Student: What surface does this 66-residue minibinder cover on its target, a bacterial MaoC-like domain-containing protein?

Target: MRRYEHLVDLRALVGEPLGDSDWLIIDQARIDRFADATEDRQWIHVDPQRAALGPFGAPIAHGFLTLSLLPVFFESAYAIADVRMAVNYGLDRVRFTAPVPVGSRLRARFTLKRWDAIDGGAQLGIEAVIERDGAAKPVCIAESLIRCFT

Starting binder: RYPDLSNYSEEERYAYMRQAYREWERRIAERAERGESDPYDDEELDNEYLDLLEFFAENGFTGPYL

This is the structural model for those sequences.
């Protein structure tokens, strides 16, 4: 985890790595719970026997499950001590760039792309690259917008 | 450059799709290892993944929302 004392100090770090998250294992139980929560119970996610005979050879996580992990990835990657509240404001662009088979270990690598002043703080544009351990290609690339208030 | 599988059984089509998926992974890793591409920022690699998925859809992998 990287620690920053002041939100304003990040303004000079635009273009630099912000931090990397801890690794997180995507097991079938997590996929099944996400499927239930979203009512997306397609066989490619929740039917291990059929998925083993499918095009990926295993169940895969939903693309949106992978994206939904951004908050826990942010939490282990960096902290800004003078921020009292951070709002998950939105995303500019998201691409799902490779599948996530069950059992994958994922982490996010964050790069600060923008620092825009707002009333009471700053809006950060952060590129999140979600990697799968052992894969050459990332599984998701997301341009996250976080409004930080001090 | 994926073949037309329209005369294959469902089992045979999926077996070929699994092979194509593993071969796609192998090619990505080899090109990255040789420094011939950046898997993190390469539109051509993204398009190759989309081409693989289109091949799946054309050959019976229909309906899923990935």
């Amino acid at each position: 985890m990287r620690r920053y004392e002041h939100l304003v100090d990040l303004r000079a770090l635009v273009g630099e790595p912000l931090g990397d998250s801890d690794w997180l294992i995507i097991d079938q139980a997590r996929i099944d719970r996400f499927a239930d929560a979203t009512e997306d119970r397609q066989w490619i996610h929740v039917d291990p026997q059929r998925a083993a005979l499918g095009p990926f050879g295993a169940p895969i996580a939903h693309g949106f499950l992978t994206l939904s992990l951004l908050p826990v990835f942010f939490e282990s990657a960096y902290a800004i001590a003078d921020v009292r509240m951070a709002v998950n404001y939105g995303l500019d662009r998201v691409r799902f760039t490779a599948p996530v088979p069950v059992g994958s270990r994922l982490r996010a690598r964050f790069t600060l792309k923008r620092w825009d002043a707002i009333d009471g703080g700053a809006q950060l544009g952060i590129e999140a690259v979600i990697e799968r351990d052992g894969a050459a290609k990332p599984v998701c690339i997301a341009e996250s917008l976080i409004r930080c208030f001090t | 450059r994926y073949p037309d599988l329209s005369n294959y059984s469902e089992e045979e089509r999926y077996a070929y799709m699994r092979q194509a998926y593993r071969e796609w992974e192998r090619r990505i890793a080899e090109r990255a290892e040789r420094g011939e591409s950046d898997p993190y920022d390469d539109e051509e690699l993204d398009n190759e993944y989309l081409d693989l998925l289109e091949f799946f859809a054309e050959n019976g992998f229909t309906g899923p929302y990935l």

Tutor: Mostly loops. The target's W43, I44, P55, F56, A98 and P99 offer nonpolar surface, with charged R95, R132 and K137 alongside, and the binder covers them with two helices and its own loops. All structures and outcomes here are computed, so treat them as plausible but untested.

Student: Do the binder edits W24N and E25D push affinity up or down?

Tutor: Down, the prediction says. The binder's W24 rests against the target's A98, P99 and K137, whereas asparagine finds no lasting contact. E25 forms a salt bridge with the target's R132, which the shorter aspartate hardly reaches. Either loss could matter, and we keep the starting design.

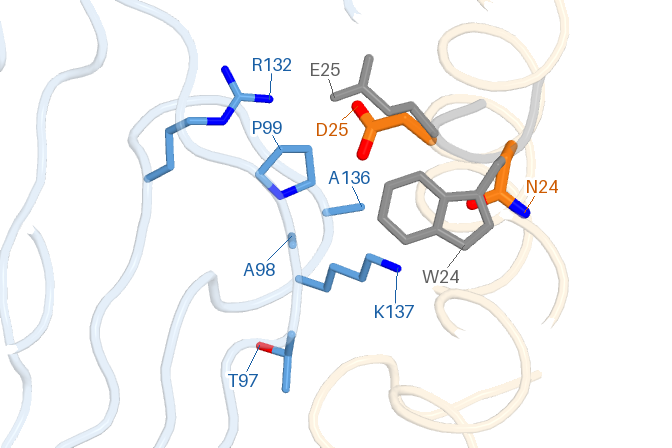
W24N and E25D near the target's A98, P99, R132 and K137, with old side chains gray, new ones orange and target residues blue. The close-ups each come from a single predicted structure, whose polar contacts are dashed; the description keeps to bonds found in a majority of the models.

Student: Evaluate the effect of L45Y with G63S.

Tutor: No discernible effect on predicted affinity. Tyrosine leans on the target's K137, which leucine only grazes, and serine hydrogen-bonds to the target's Q42. However, the binder's P39 loses K137, so the gains may be offset. Neither edit is kept.

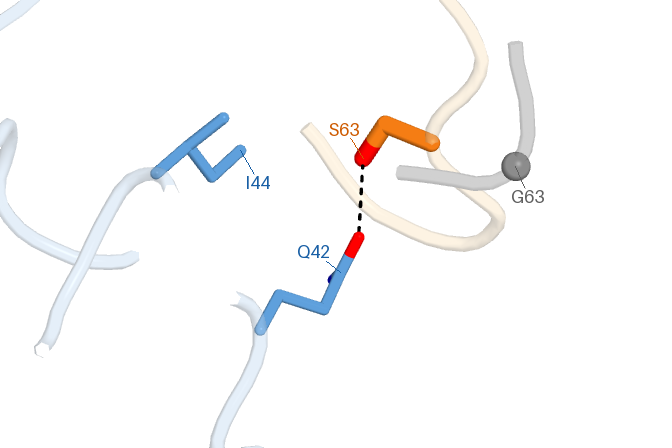
G63S beside the target's Q42 and I44.

Student: Do A32L and Y65I make the binder stick better?

Tutor: No, modelled binding stays roughly where it is. Leucine reaches the target's A136, but the binder's I28 and P39 let go of it. Isoleucine gives up tyrosine's packing against the target's F64 while retaining the hydrogen bond to Q42, which needs only the binder's backbone. The starting design stands.

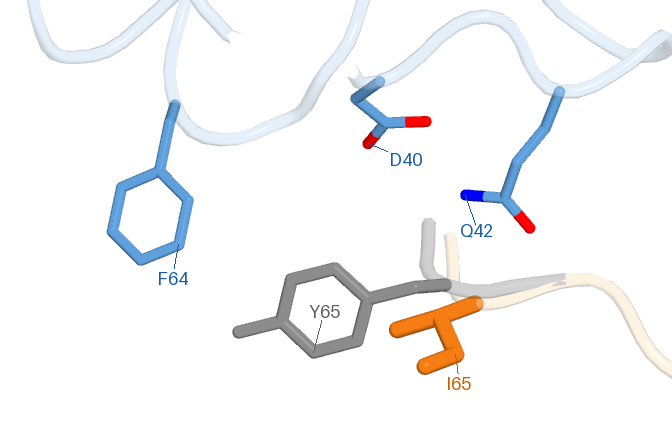
Y65I with the target's D40, Q42 and F64.

Student: Which way do Y40A and D41N move affinity?

Tutor: Up, by prediction, making this the best design so far. The binder's Y40 lies against the target's V129, E131 and P138 and hydrogen-bonds to E131. Alanine retains only V129, but its backbone bonds to the target's R95. N41 skims the target's E127, where aspartate has no stable contact. Removing a negative charge near that glutamate may help, as may a less bulky loop; the two can't be separated.

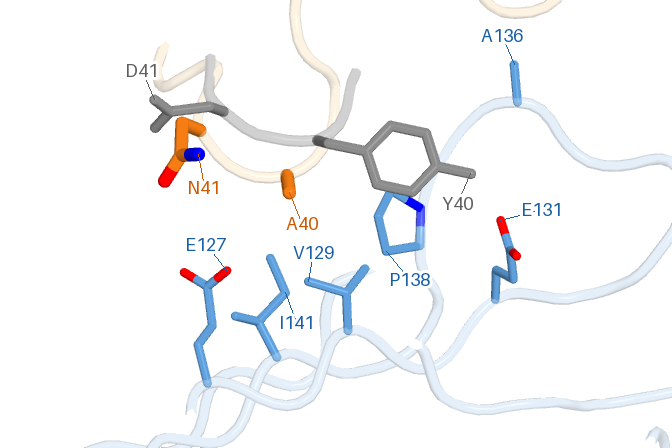
Y40A and D41N near the target's E127, V129, E131 and P138.

Student: Assess P39L together with F56W.

Tutor: Predicted affinity decreases, so we keep the Y40A, D41N design. Leucine holds the target's A136 but loses proline's contact with P138. Tryptophan covers the target's P55 and F56 just as phenylalanine does, while the binder's R18 slips off the target's L53. These small shifts don't clearly explain the drop.

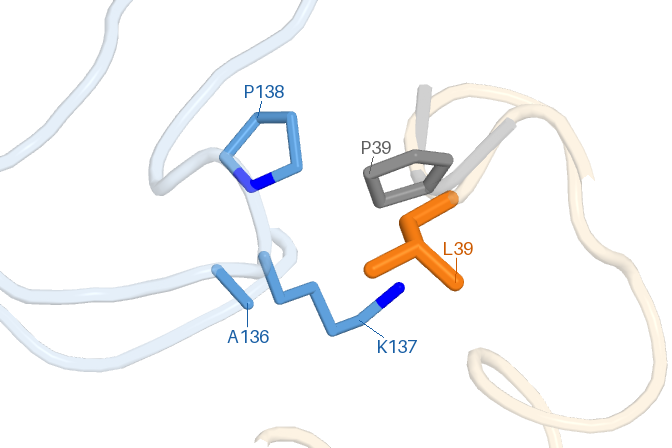
P39L beside the target's A136, K137 and P138.

Student: Does the binder hold on better with F56M and F61Y?

Tutor: No, modelled binding is worse, and both are dropped. Methionine keeps the same partners, the target's P55 and F56. The binder's F61 nestles among the target's W43, I44, P55 and F56, and tyrosine loses the last of these. A hydroxyl may suit that greasy patch poorly, or flexible methionine may be a weak substitute for a ring.

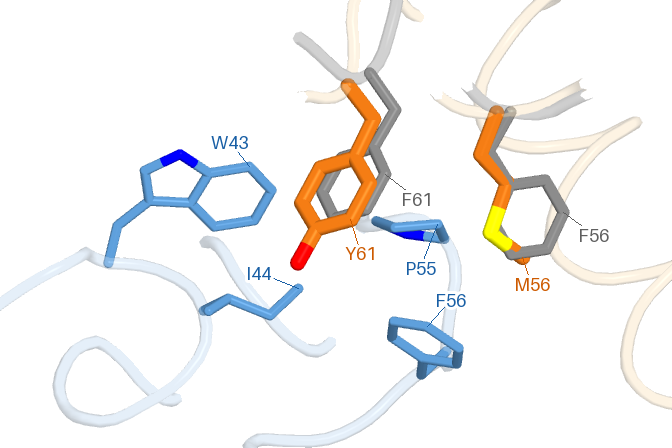
F61Y and F56M against the target's W43, I44, P55 and F56.

Student: Up or down for R18M, I28A, A40M and Y49L?

Tutor: Far down in the prediction, with no reliable bound arrangement, so none is kept. In the best design so far, R18 hydrogen-bonds to the backbone of the target's L53 and G54, which a methionine side chain cannot do. Y49 covers the target's T97 to P99, I28 meets A136 and K137, and A40 meets V129. Losing arginine's bonds or tyrosine's ring seems costly, but no single edit can be blamed.

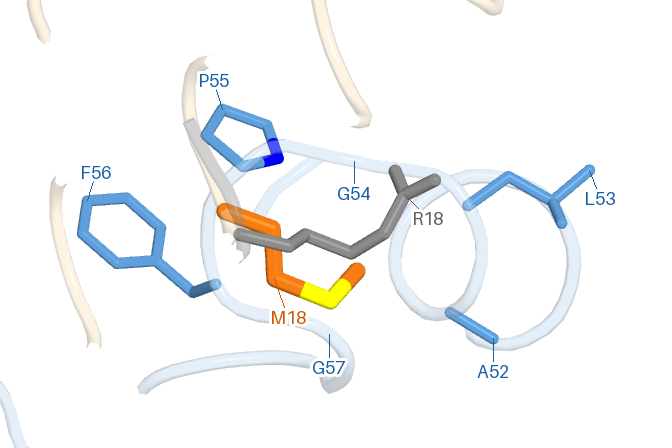
R18M by the target's L53, G54, P55 and G57.

Student: What is the effect of I28L and L66F on affinity?

Tutor: Nothing discernible is predicted. Phenylalanine extends the binder's tail from the target's F56 onto I44 and I60. Leucine 28 stays on the target's K137 but leaves A136, as does the binder's P39. Gains and losses may cancel, and we adopt neither edit.

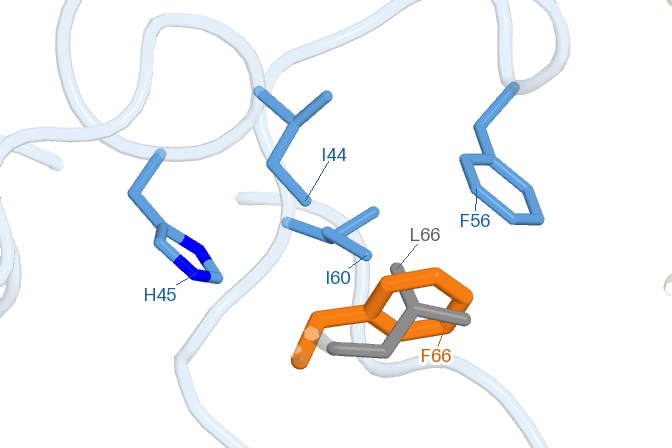
L66F among the target's I44, F56 and I60.

Student: Do A40V, Y49F, L53M and L66I improve binding?

Tutor: No, they are expected to weaken it, and we set them aside. Valine keeps alanine's contacts, and phenylalanine still covers the target's T97 to P99. Methionine settles onto the target's F56, while isoleucine leaves it for I44 and I60. Tyrosine's missing hydroxyl might matter, but the contacts offer no clear cause.

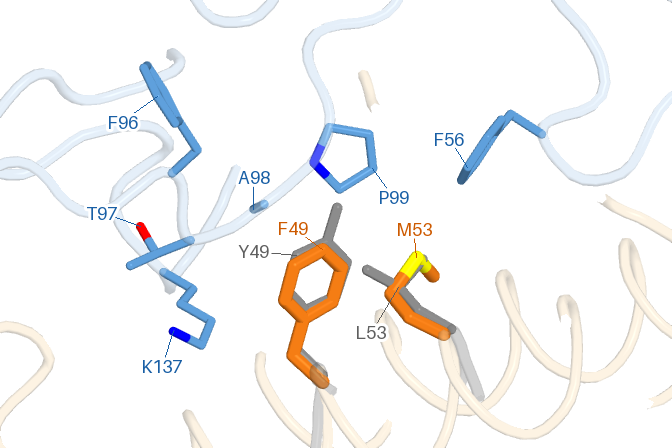
Y49F and L53M near the target's F56, T97, A98 and P99.

Student: Do A40V and Y49E raise or lower affinity?

Tutor: They lower predicted affinity sharply, leaving no trustworthy docking, and are discarded. The previous variant stays docked with A40V, so suspicion falls on Y49E. It replaces a ring lying over the target's T97, A98 and P99 with a charge that is probably costly to bury there.

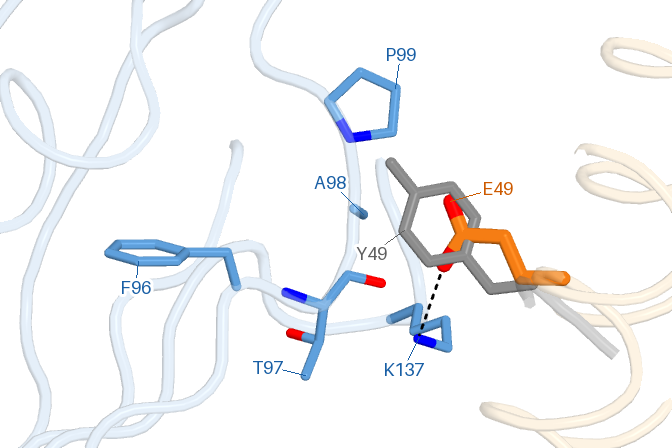
Y49E by the target's T97, A98 and P99.

Student: Evaluate P39L paired with F55W.

Tutor: Predicted affinity increases, and this becomes the best design so far. Leucine again keeps the target's A136 and loses P138. Neither ring at binder position 55 touches the target consistently, though the binder's Y14 gains the target's W43 and L53. Since P39L also appears in a weaker variant, F55W may be helping indirectly, perhaps through the binder's own packing.

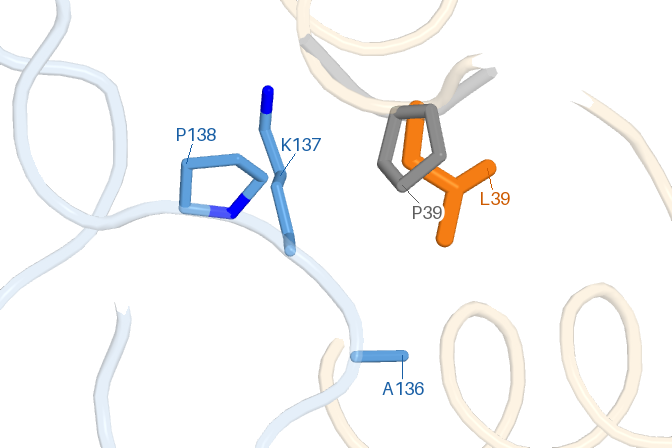
P39L near the target's A136, K137 and P138.

Student: Is the grip any tighter with M17Q and Y65S?

Tutor: No, it is predicted to loosen, so neither stays. Glutamine still meets the target's P55, but its polar amide may suit proline less well than methionine does. Serine merely brushes the target's I44, losing tyrosine's packing on F64 and backbone bond to Q42. The earlier isoleucine preserves that bond, so bulk here may help position the tail.

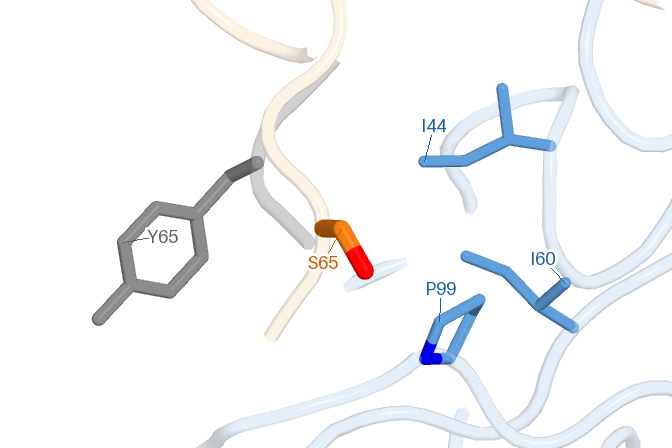
Y65S, with the old binder laid onto the new pose, near the target's I44, I60 and P99.

Student: Where do Y21L, I28A, F56W and G63P take affinity?

Tutor: Up, according to the prediction, and all four join the best design so far. Leucine keeps tyrosine's partners, the target's F56 and P99, and tryptophan stays on the target's P55 and F56. Proline settles against the target's I44 and may stiffen the tail. Alanine largely withdraws from the target's A136 and K137, perhaps making room, since the binder's L39 backbone and L45 now engage K137. The binder's E25 loses its salt bridge, so that looks dispensable. Credit belongs to the set, as I28A and F56W each appear in weaker variants too.

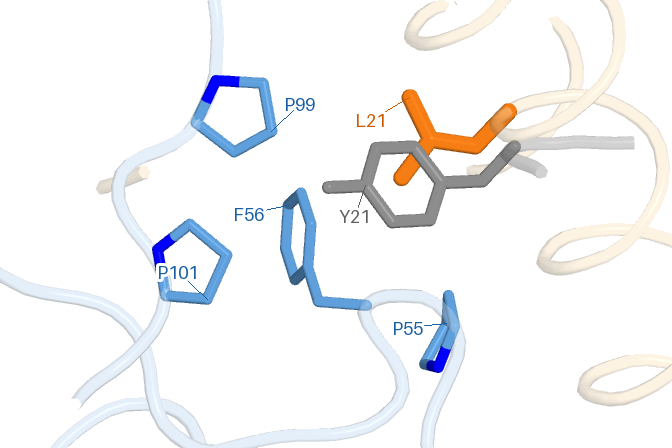
Y21L beside the target's P55, F56 and P99.

Student: How do N47Q and P64K affect affinity?

Tutor: There is no appreciable predicted change, and neither is kept. Binder position 47 has no persistent target contact either way. Lysine trades proline's packing against the target's Q42 for a backbone hydrogen bond to it, apparently an even exchange.

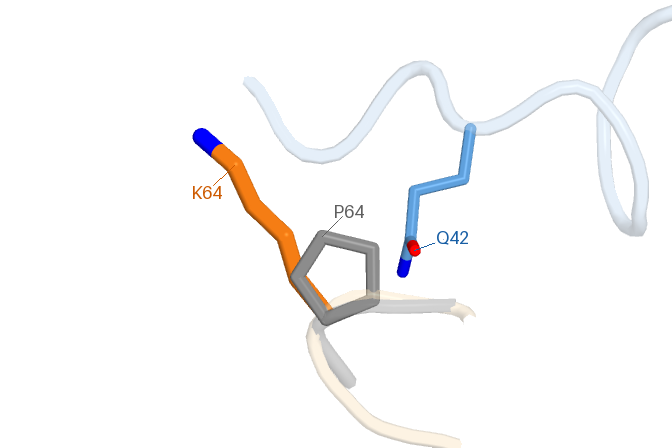
P64K next to the target's Q42.

Student: Would A32M and A40E make it stick better?

Tutor: No, computed binding worsens, so both are left out. Methionine reaches the target's A136, which alanine scarcely touches. Glutamate keeps the target's V129 and adds I141 and a salt bridge to R109. Placing a charge against nonpolar side chains may cost more than the bridge returns, though A32M could share the blame.

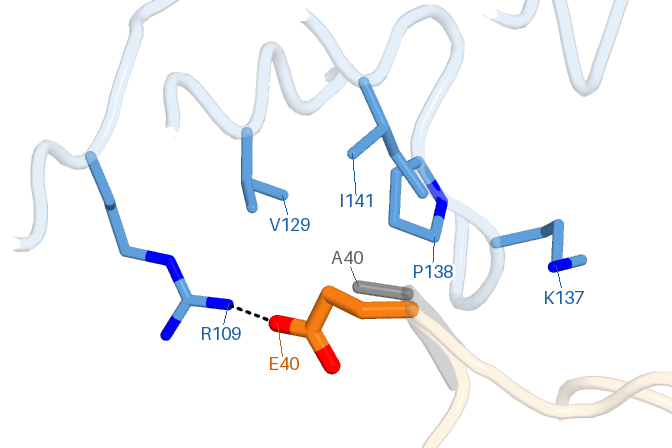
A40E among the target's R109, V129 and I141.

Student: Do L21F, L39F, D42W and L45M send affinity up or down?

Tutor: Down, in the prediction. F21 keeps leucine's partners, and W42 spreads over the target's R93, R95, I141 and E143, which aspartate misses. But F39 loses the backbone bond to the target's K137, and M45 leaves K137 for T97. The binder's W24, A40 and N41 also lose the target's A98, V129 and R95, respectively. The extra bulk may displace a loop that already fits.

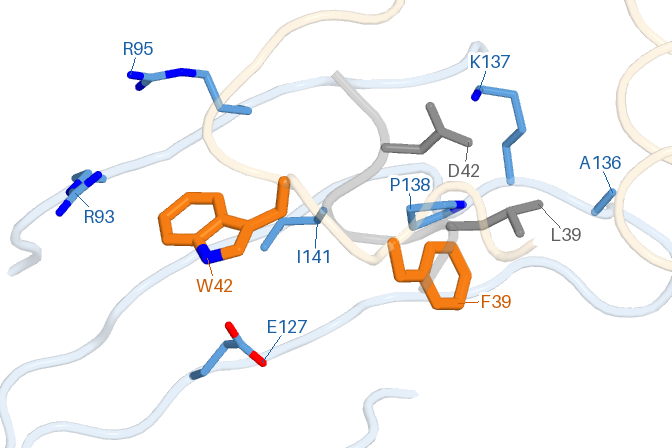
L39F and D42W near the target's R93, R95, K137, P138 and I141.

Student: Which design comes out best overall?

Tutor: The one carrying Y21L, I28A, P39L, Y40A, D41N, F55W, F56W and G63P. It is predicted to bind far better than the start, with a confidently modelled interface.

Final binder: RYPDLSNYSEEERYAYMRQALREWERRAAERAERGESDLANDEELDNEYLDLLEWWAENGFTPPYL

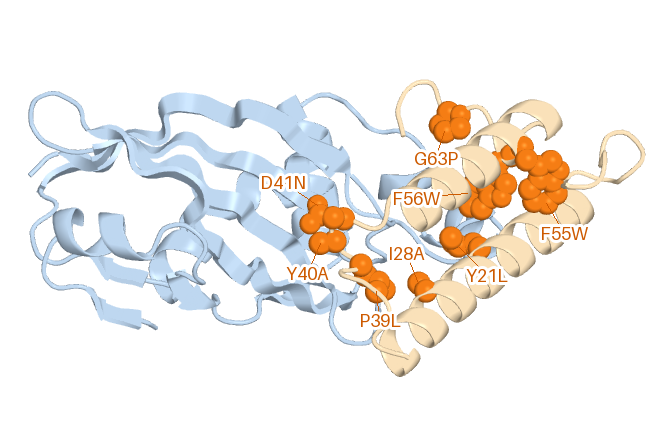
The final complex, with the target pale blue, the binder pale orange and side chains that differ from the start as orange spheres.

Student: So what does this target want from a binder?

Tutor: The predictions favor nonpolar cover over the target's W43, I44, P55, F56 and P99, supplied by the binder's Y14, M17, L21, W56, F61 and P63. They favor rings at binder positions 24 and 49, over the target's A98 and its neighbors. Polar anchors complete the fit: the binder's R18 bonds to the backbone of the target's L53 and G54, and its D46, never varied, pairs with the target's R95 and K137. The binder's loop fares best with a small residue at 40 and neutral asparagine at 41.

Avoid a charge at binder position 49, and be wary of one at 40, of polar replacements at 17, 24, 61 and 65, and of crowding the loop with rings. Most of these lessons are inferred from grouped edits, and added contacts alone often bring no predicted gain.